The starting design was a 125-residue nanobody (VHH) modelled against a DUF2283 domain-containing protein from Flavobacteriales. All structures and outcomes described here were computed, and none rests on a binding measurement.

Target sequence: MKKKSLVLKLSDNSEVGYLYLPNHPGIGVKGASVKQLPIQKLIKGYKGADIYFDFNDKDELIGIEVLD

Starting nanobody, numbered sequentially along the chain: QVQLQESGGGLVQAGGSLRLSCAASGGTSSINTMGWFRQAPGKEREFVAASSWILERTYYADSVRGRFTISRDNAKNTVYLEMNSLKPEDTAVYYCAASRRLEILLGDESLFAFWGQGTQVTVSS

Predicted starting complex, target first:
Amino acid sequence: MKKKSLVLKLSDNSEVGYLYLPNHPGIGVKGASVKQLPIQKLIKGYKGADIYFDFNDKDELIGIEVLD
Amino acid sequence: QVQLQESGGGLVQAGGSLRLSCAASGGTSSINTMGWFRQAPGKEREFVAASSWILERTYYADSVRGRFTISRDNAKNTVYLEMNSLKPEDTAVYYCAASRRLEILLGDESLFAFWGQGTQVTVSS
Repeated sequence: MKKKSLVLKLSDNSEVGYLYLPNHPGIGVKGASVKQLPIQKLIKGYKGADIYFDFNDKDELIGIEVLD
Repeated sequence: QVQLQESGGGLVQAGGSLRLSCAASGGTSSINTMGWFRQAPGKEREFVAASSWILERTYYADSVRGRFTISRDNAKNTVYLEMNSLKPEDTAVYYCAASRRLEILLGDESLFAFWGQGTQVTVSS
């Protein structure tokens, strides 16, 4: 079964975006993301926009949130 | 500065209903998620419900699922909490909270940057 395409949702003022990766379950009510990590925990000395990585209960990355 | 103003709290008998409102004002274009937390005396503040309208998602604590409904007035920056089948254990100060984030984790207060002053809900047996 083919995975879904990348989907980007933007806030009304376009200052915040959420990228659904293809393995994200989508509109599911429960439990898609159980852990979020800021990019600073993954890249030492990071400079740039605030970025958060969302993981499911199998430690798979399923979404990315960016704040401008 | 974003400001949140709660209303609708009060005294109600067990089995009854209340509707809480929270109006946001100020720089509200930065708000993408609004919700409710509550704190009973001597207990830690706990998550109740939230709405992320860009993602079209609602979130509920298990203790209120099926009894409480969060909704939003799109013509205003206002969210509502309709509380039905109230129990004495629902007695608490209810706080409105707002976030710039589109996606939140249940129970994570750190995601919410803006808070109201709280409104008391008392459910008598």

The nanobody's CDR3 lay against the target's strands, with Arg101, Leu102, Glu103 and Leu105 making contact. In CDR2, Ile54 and Leu55 met a patch around target Lys9, while Arg57 hydrogen-bonded to the backbone of target Val29. From CDR1, Ser29 made a backbone hydrogen bond to target Asn13. All mutations below were in the nanobody.

## Step 1: Leu102Lys

Leu102 in CDR3 packed against target Val16 and Gly17 and made a backbone hydrogen bond to target Glu65. With lysine there, computed binding went down sharply, and the starting design remained the current lead. No reliable pose emerged, but a charge probably suits this small nonpolar patch poorly.

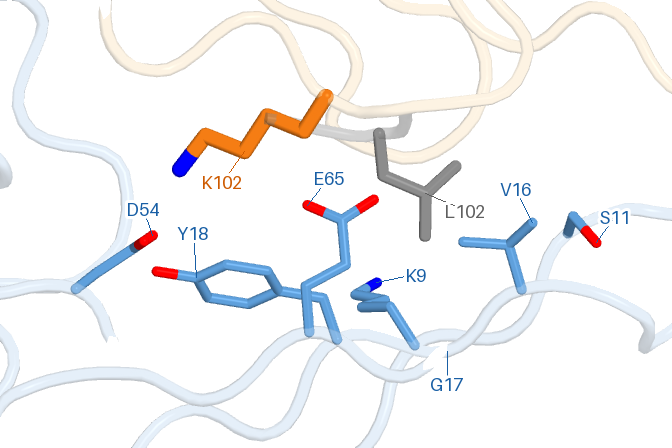
Leu102Lys, laid onto the earlier design's pose near target Val16, Gly17 and Glu65, with the old side chain gray, the new one orange and target residues blue. Throughout, dashed lines are the polar contacts of just the one model drawn; the text counts only contacts that most of the models share.

## Step 2: Ser30Thr

Ser30 in CDR1 only grazed target Asn13. Threonine left predicted affinity essentially unchanged and was not kept. It made the same faint contact, so the added methyl group apparently had little to meet.

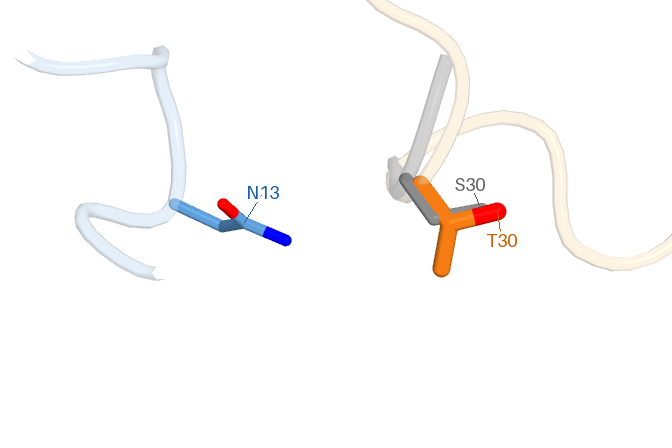
Ser30Thr beside target Asn13.

## Step 3: Ile54Leu and Arg100Ser

Ile54 in CDR2 rested on target Lys9 and Ser11, while Arg100 in CDR3 brushed target Glu15, Val16, Leu67 and Asp68. The modelled interface deteriorated, and both mutations were dropped.

Leu54 shifted onto target Lys9, Leu10, Val16 and Gly17, and Ser100 kept only a faint touch on Leu67. Nanobody Glu56 gained a salt bridge to Lys9, but the bond from Ser29 to target Asn13 and the packing of Leu55 on target Tyr20 disappeared. Either altered branching at 54 or the loss of a positive charge near acidic residues could have been responsible.

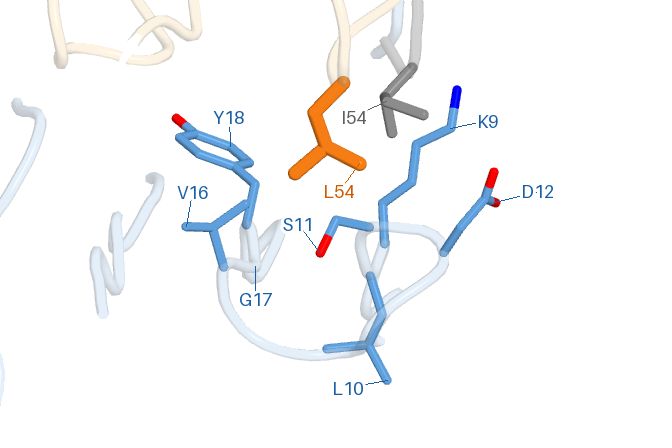
Ile54Leu among target Lys9, Leu10, Ser11, Val16 and Gly17.

## Step 4: Arg101Gln

Arg101 in CDR3 lay against target Tyr52, Glu65 and Leu67 and formed a salt bridge with Glu65. Glutamine was expected to reduce affinity and was rejected. The variant could not be placed with confidence, though a shorter, neutral side chain would necessarily forfeit the salt bridge.

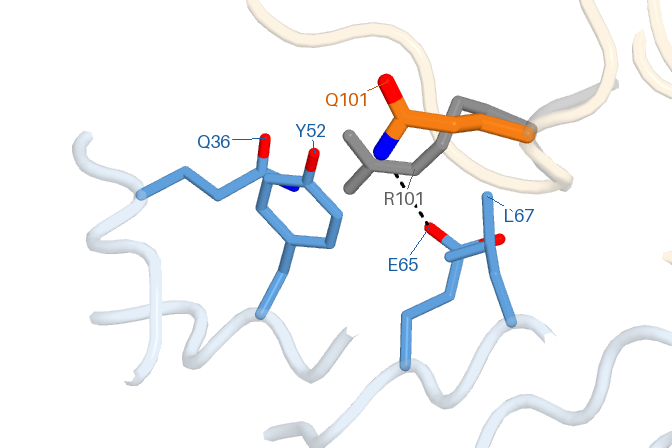
Arg101Gln near target Tyr52, Glu65 and Leu67.

## Step 5: Leu105Pro and Leu111Gln

Both positions lay in CDR3, where Leu105 covered target Ser33 through Gln36 and Leu111 skimmed Gln36. The pair was computed to be favorable and became part of the current lead.

Pro105 packed only on Gln36, and Gln111 lightly touched target Tyr52. The gains appeared elsewhere: Arg100 formed a salt bridge with target Glu15, Arg101 hydrogen-bonded to Gln36, and Arg57 settled against target Gly28. Proline restricts the backbone and may have held the loop in a better shape, but neither mutation was tested alone.

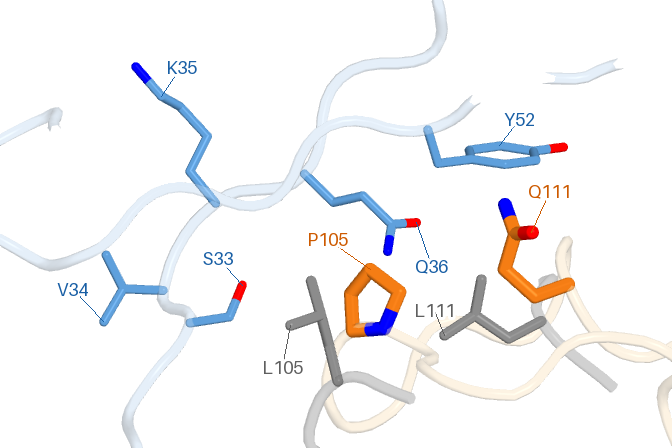
Leu105Pro and Leu111Gln with target Ser33 through Gln36 and Tyr52.

## Step 6: Arg57Gly

In the current lead, Arg57 of CDR2 leaned on Gly28 in a target loop. Glycine was strongly unfavorable in the calculation, gave no trustworthy pose and was discarded. Removing the side chain probably both emptied this contact and loosened CDR2.

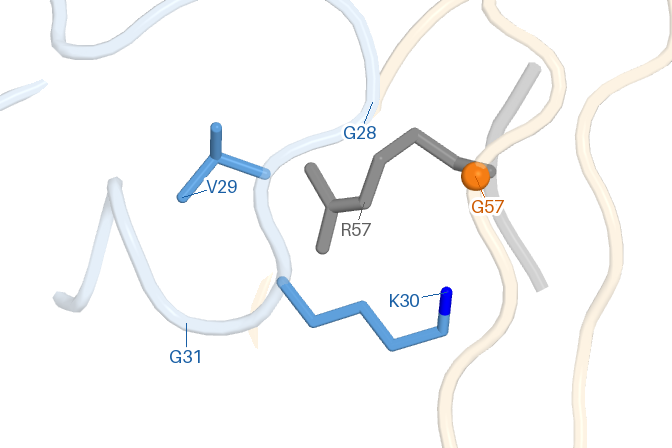
Arg57Gly by the target loop from Gly28 to Gly31.

## Step 7: Glu103Ser

Glu103 in CDR3 packed on target Tyr18 and made backbone hydrogen bonds to target Gln36 and Glu65, with its carboxylate close to target Asp54. Computed binding went up with serine, which was carried forward.

Ser103 preserved those contacts and added a hydrogen bond to Asp54. The likely benefit was the replacement of repulsion between acids with a small hydrogen-bond donor. In CDR2, Arg57 left target Gly28 to hydrogen-bond with Tyr18, and Ile54 lost its packing on target Ser11.

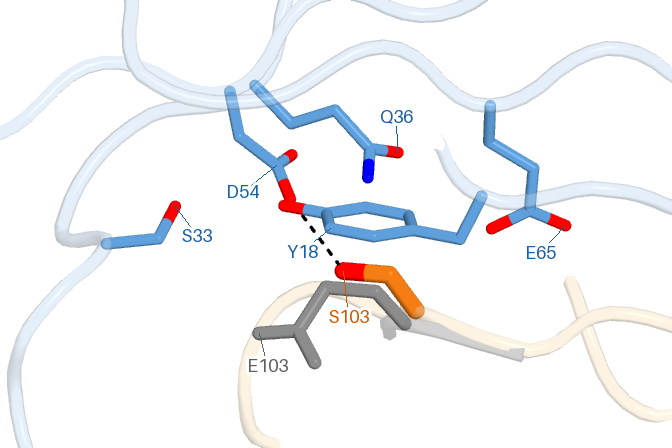
Glu103Ser among target Tyr18, Gln36, Asp54 and Glu65.

## Step 8: Leu55Ile

Leu55 in CDR2 nestled against target Lys9, Tyr18 and Tyr20. The modelled interface deteriorated badly with isoleucine, so leucine stayed. Ile55 still met both tyrosines but no longer packed on Lys9. That loss seems small for so large an effect, and branching next to the backbone may also have fitted poorly.

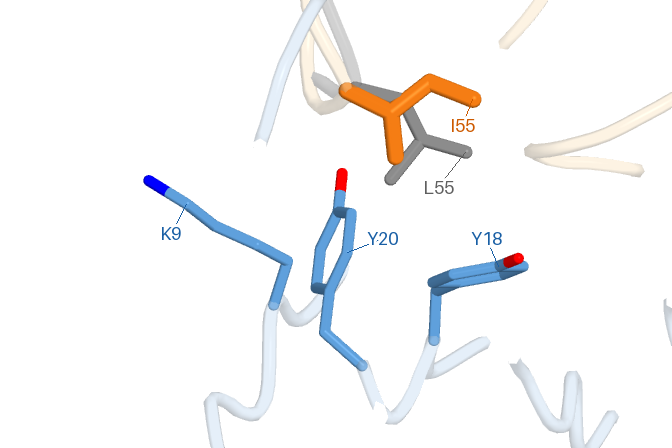
Leu55Ile against target Lys9, Tyr18 and Tyr20.

## Step 9: Arg101Gly

By now Arg101 hydrogen-bonded to target Gln36, alongside its Glu65 salt bridge and its packing on Tyr52 and Leu67. Glycine was expected to reduce affinity greatly and was not adopted. No dependable pose was found. Since glutamine had cost less on an earlier lead, side-chain bulk probably mattered here as well as charge.

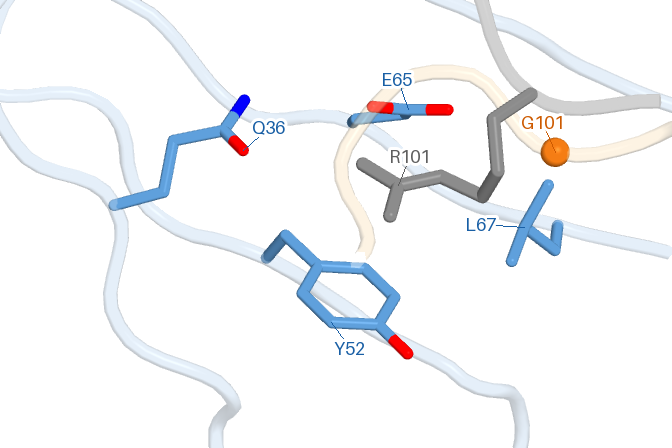
Arg101Gly near target Gln36, Tyr52, Glu65 and Leu67.

## Step 10: Leu102Asn

Leu102 still sat on target Val16 and Gly17, its backbone bonded to Glu65. Asparagine sent computed binding far down and was set aside. Its placement was uncertain, but because asparagine is neutral and not far from leucine in size, the result suggested that polarity itself was unwelcome.

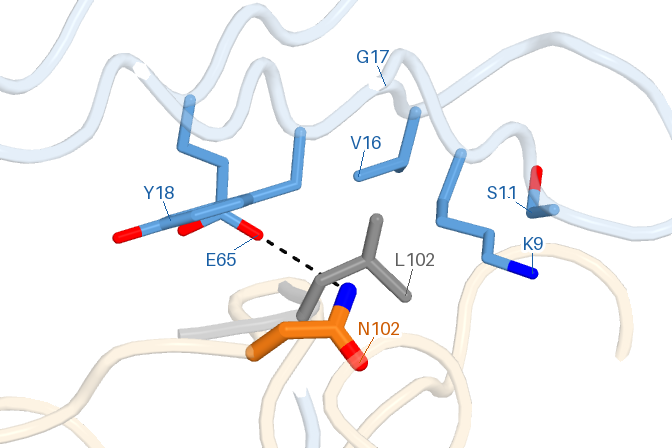
Leu102Asn near target Val16, Gly17 and Glu65.

## Step 11: Leu55Ile and Leu102Asp

This step changed the CDR2 leucine on target Lys9, Tyr18 and Tyr20 together with the CDR3 leucine on target Val16 and Gly17. The combination was computed to be highly unfavorable, leaving the current lead in place. It yielded no credible pose. Leu55Ile had been very costly alone, so the share due to aspartate remained unknown, although an acid would be expected to suit a nonpolar patch near Glu65 poorly.

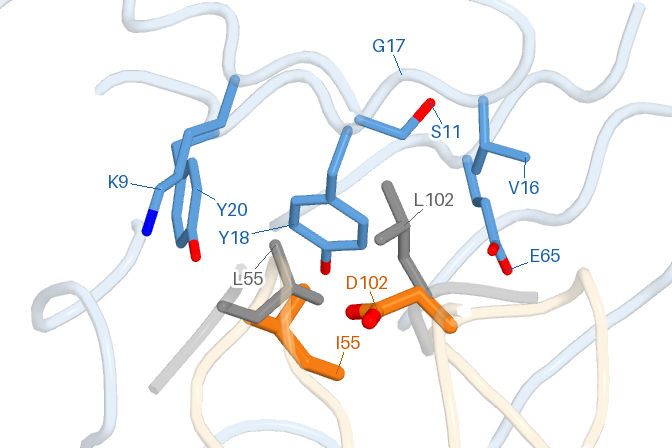
Leu55Ile and Leu102Asp with target Lys9, Val16, Gly17, Tyr18, Tyr20 and Glu65.

## Step 12: Leu55Trp

Tryptophan put a large aromatic ring where Leu55 had met target Lys9, Tyr18 and Tyr20. Computed binding fell steeply, and the mutation was dropped. Trp55 touched the same residues, while Arg57 traded its hydrogen bond to Tyr18 for packing on target Gly28. These contacts hardly explain the fall, though the ring may have been too bulky to seat well.

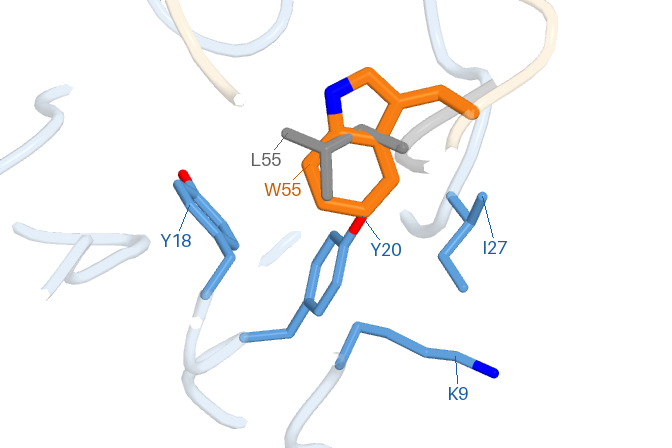
Leu55Trp beside target Lys9, Tyr18, Tyr20 and Ile27.

## Step 13: Pro105Asp

Pro105 in CDR3 rested against target Gln36. With aspartate the modelled interface deteriorated, and proline was retained. Asp105 still packed on Gln36, but nanobody Ser103 rearranged its hydrogen bonds to Gln36 and Glu65 and lost the one to target Asp54. A more flexible loop or the added negative charge may have disturbed this network.

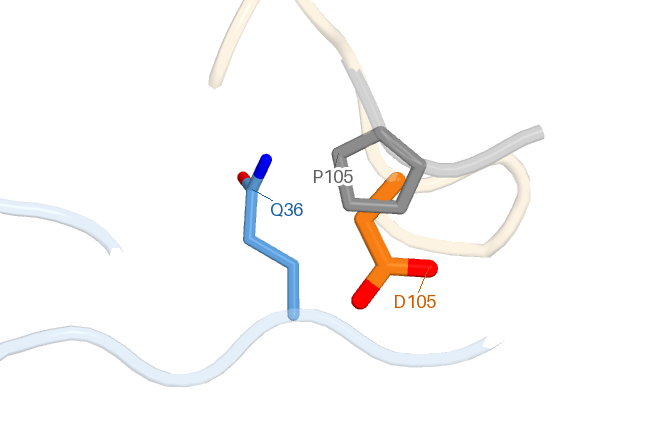
Pro105Asp next to target Gln36.

## Step 14: Ile54Phe

In the current lead, Ile54 made only light contact with target Lys9 through Asp12. Phenylalanine was expected to reduce affinity severely and was rejected. With no reliable pose, the cause stayed unclear, but the loose contact may not have meant there was room for a rigid ring.

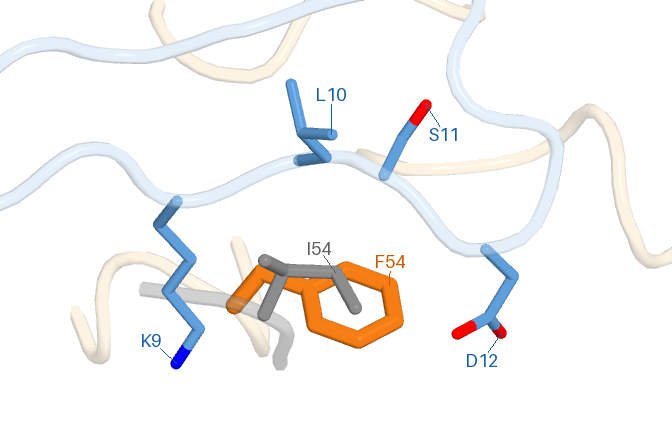
Ile54Phe alongside target Lys9, Leu10, Ser11 and Asp12.

## Step 15: Ser30Asn and Leu55Asp

Ser30 lay just within reach of target Asn13, and Leu55 packed on target Lys9, Tyr18 and Tyr20. Together the mutations were computed to be very unfavorable, and neither was kept.

Asn30 hydrogen-bonded to Asn13 and Asp55 to Tyr20, but the leucine's packing vanished. Glu56 also came away from target Ile27, and Arg57 lost its bond to Tyr18. Given the other results at 55, aspartate was the likelier cause, though it was not isolated.

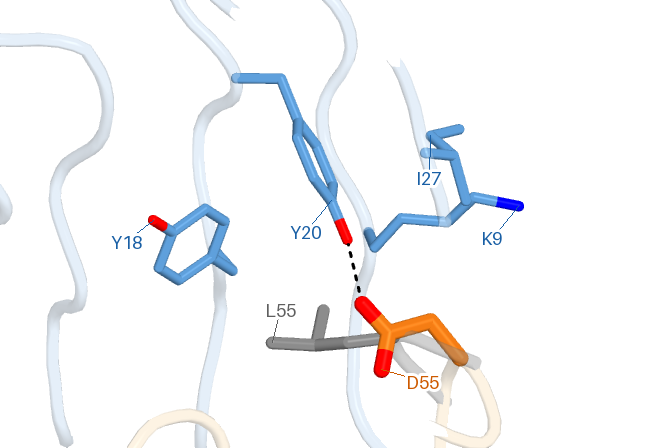
Leu55Asp near target Lys9, Tyr18, Tyr20 and Ile27.

## Step 16: Ser30Thr

Threonine was tried again, now on the current lead, where Ser30 still skimmed target Asn13. Computed binding held about level, and serine stayed. Thr30 was equally peripheral, consistent with little depending on this side chain.

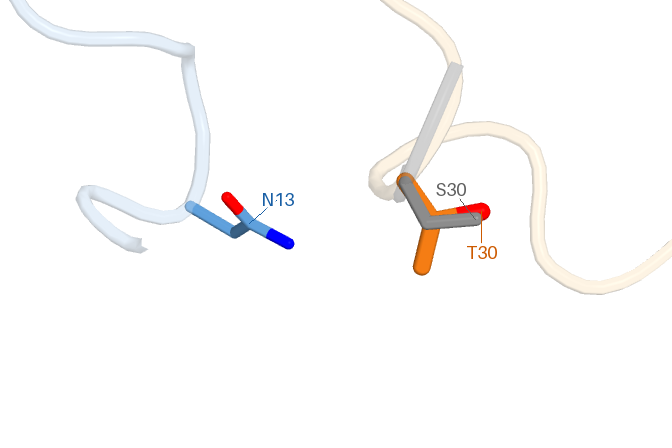
Ser30Thr with target Asn13.

## Step 17: Arg57Ile

Arg57 at this point hydrogen-bonded to target Tyr18 and formed a salt bridge with target Asp54. The modelled interface improved with isoleucine, and the mutation was kept.

Ile57 gave up those polar bonds and packed on target Gly28 and Lys30. Leu55 left target Lys9 but gained a backbone-to-backbone hydrogen bond with Gly28, while Ile54 regained target Ser11 and Pro105 reached target Ser33. A compact nonpolar side chain probably seated CDR2 against this loop better than either flexible arginine or glycine.

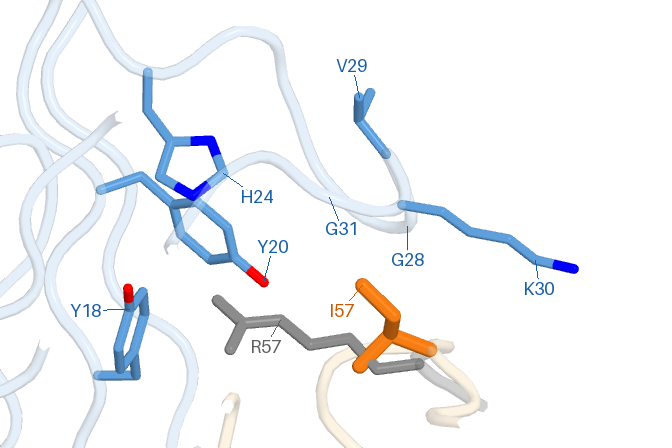
Arg57Ile with target Tyr18, Gly28, Val29 and Lys30.

## What the predictions favor

The best design carried Arg57Ile, Glu103Ser, Leu105Pro and Leu111Gln. It had a confidently modelled interface and was predicted to bind far better than the start.

Final nanobody: QVQLQESGGGLVQAGGSLRLSCAASGGTSSINTMGWFRQAPGKEREFVAASSWILEITYYADSVRGRFTISRDNAKNTVYLEMNSLKPEDTAVYYCAASRRLSIPLGDESQFAFWGQGTQVTVSS

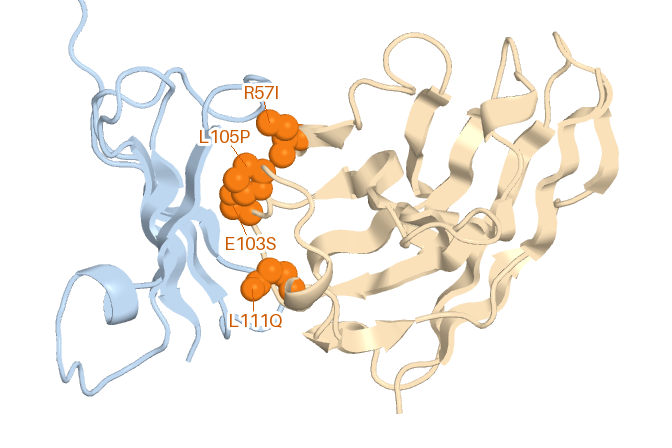
The final complex, with the target pale blue, the nanobody pale orange and the side chains that differ from the start as orange spheres.

In CDR3, the predictions favor a long, positive side chain at 101, pairing with target Glu65 and lying on Tyr52 and Leu67. They favor leucine at 102 over target Val16 and Gly17, and a small hydrogen-bond donor at 103 facing target Asp54. Proline is preferred to aspartate at 105, although its original gain cannot be separated from Gln111. Arg100 adds a salt bridge to target Glu15, whose worth was not tested alone.

In CDR2, they favor aliphatic side chains of particular shapes: isoleucine at 54 by target Lys9 and Ser11, leucine at 55 on target Tyr18 and Tyr20, and isoleucine at 57 against target Gly28 and Lys30. Position 30 in CDR1 accepts serine or threonine about equally.

The models argue against polar or charged residues at 102, acids at 103 or 105, glycine at 57 or 101, and large rings at 54 or 55. At 55, even the swap from leucine to isoleucine is predicted to cost heavily.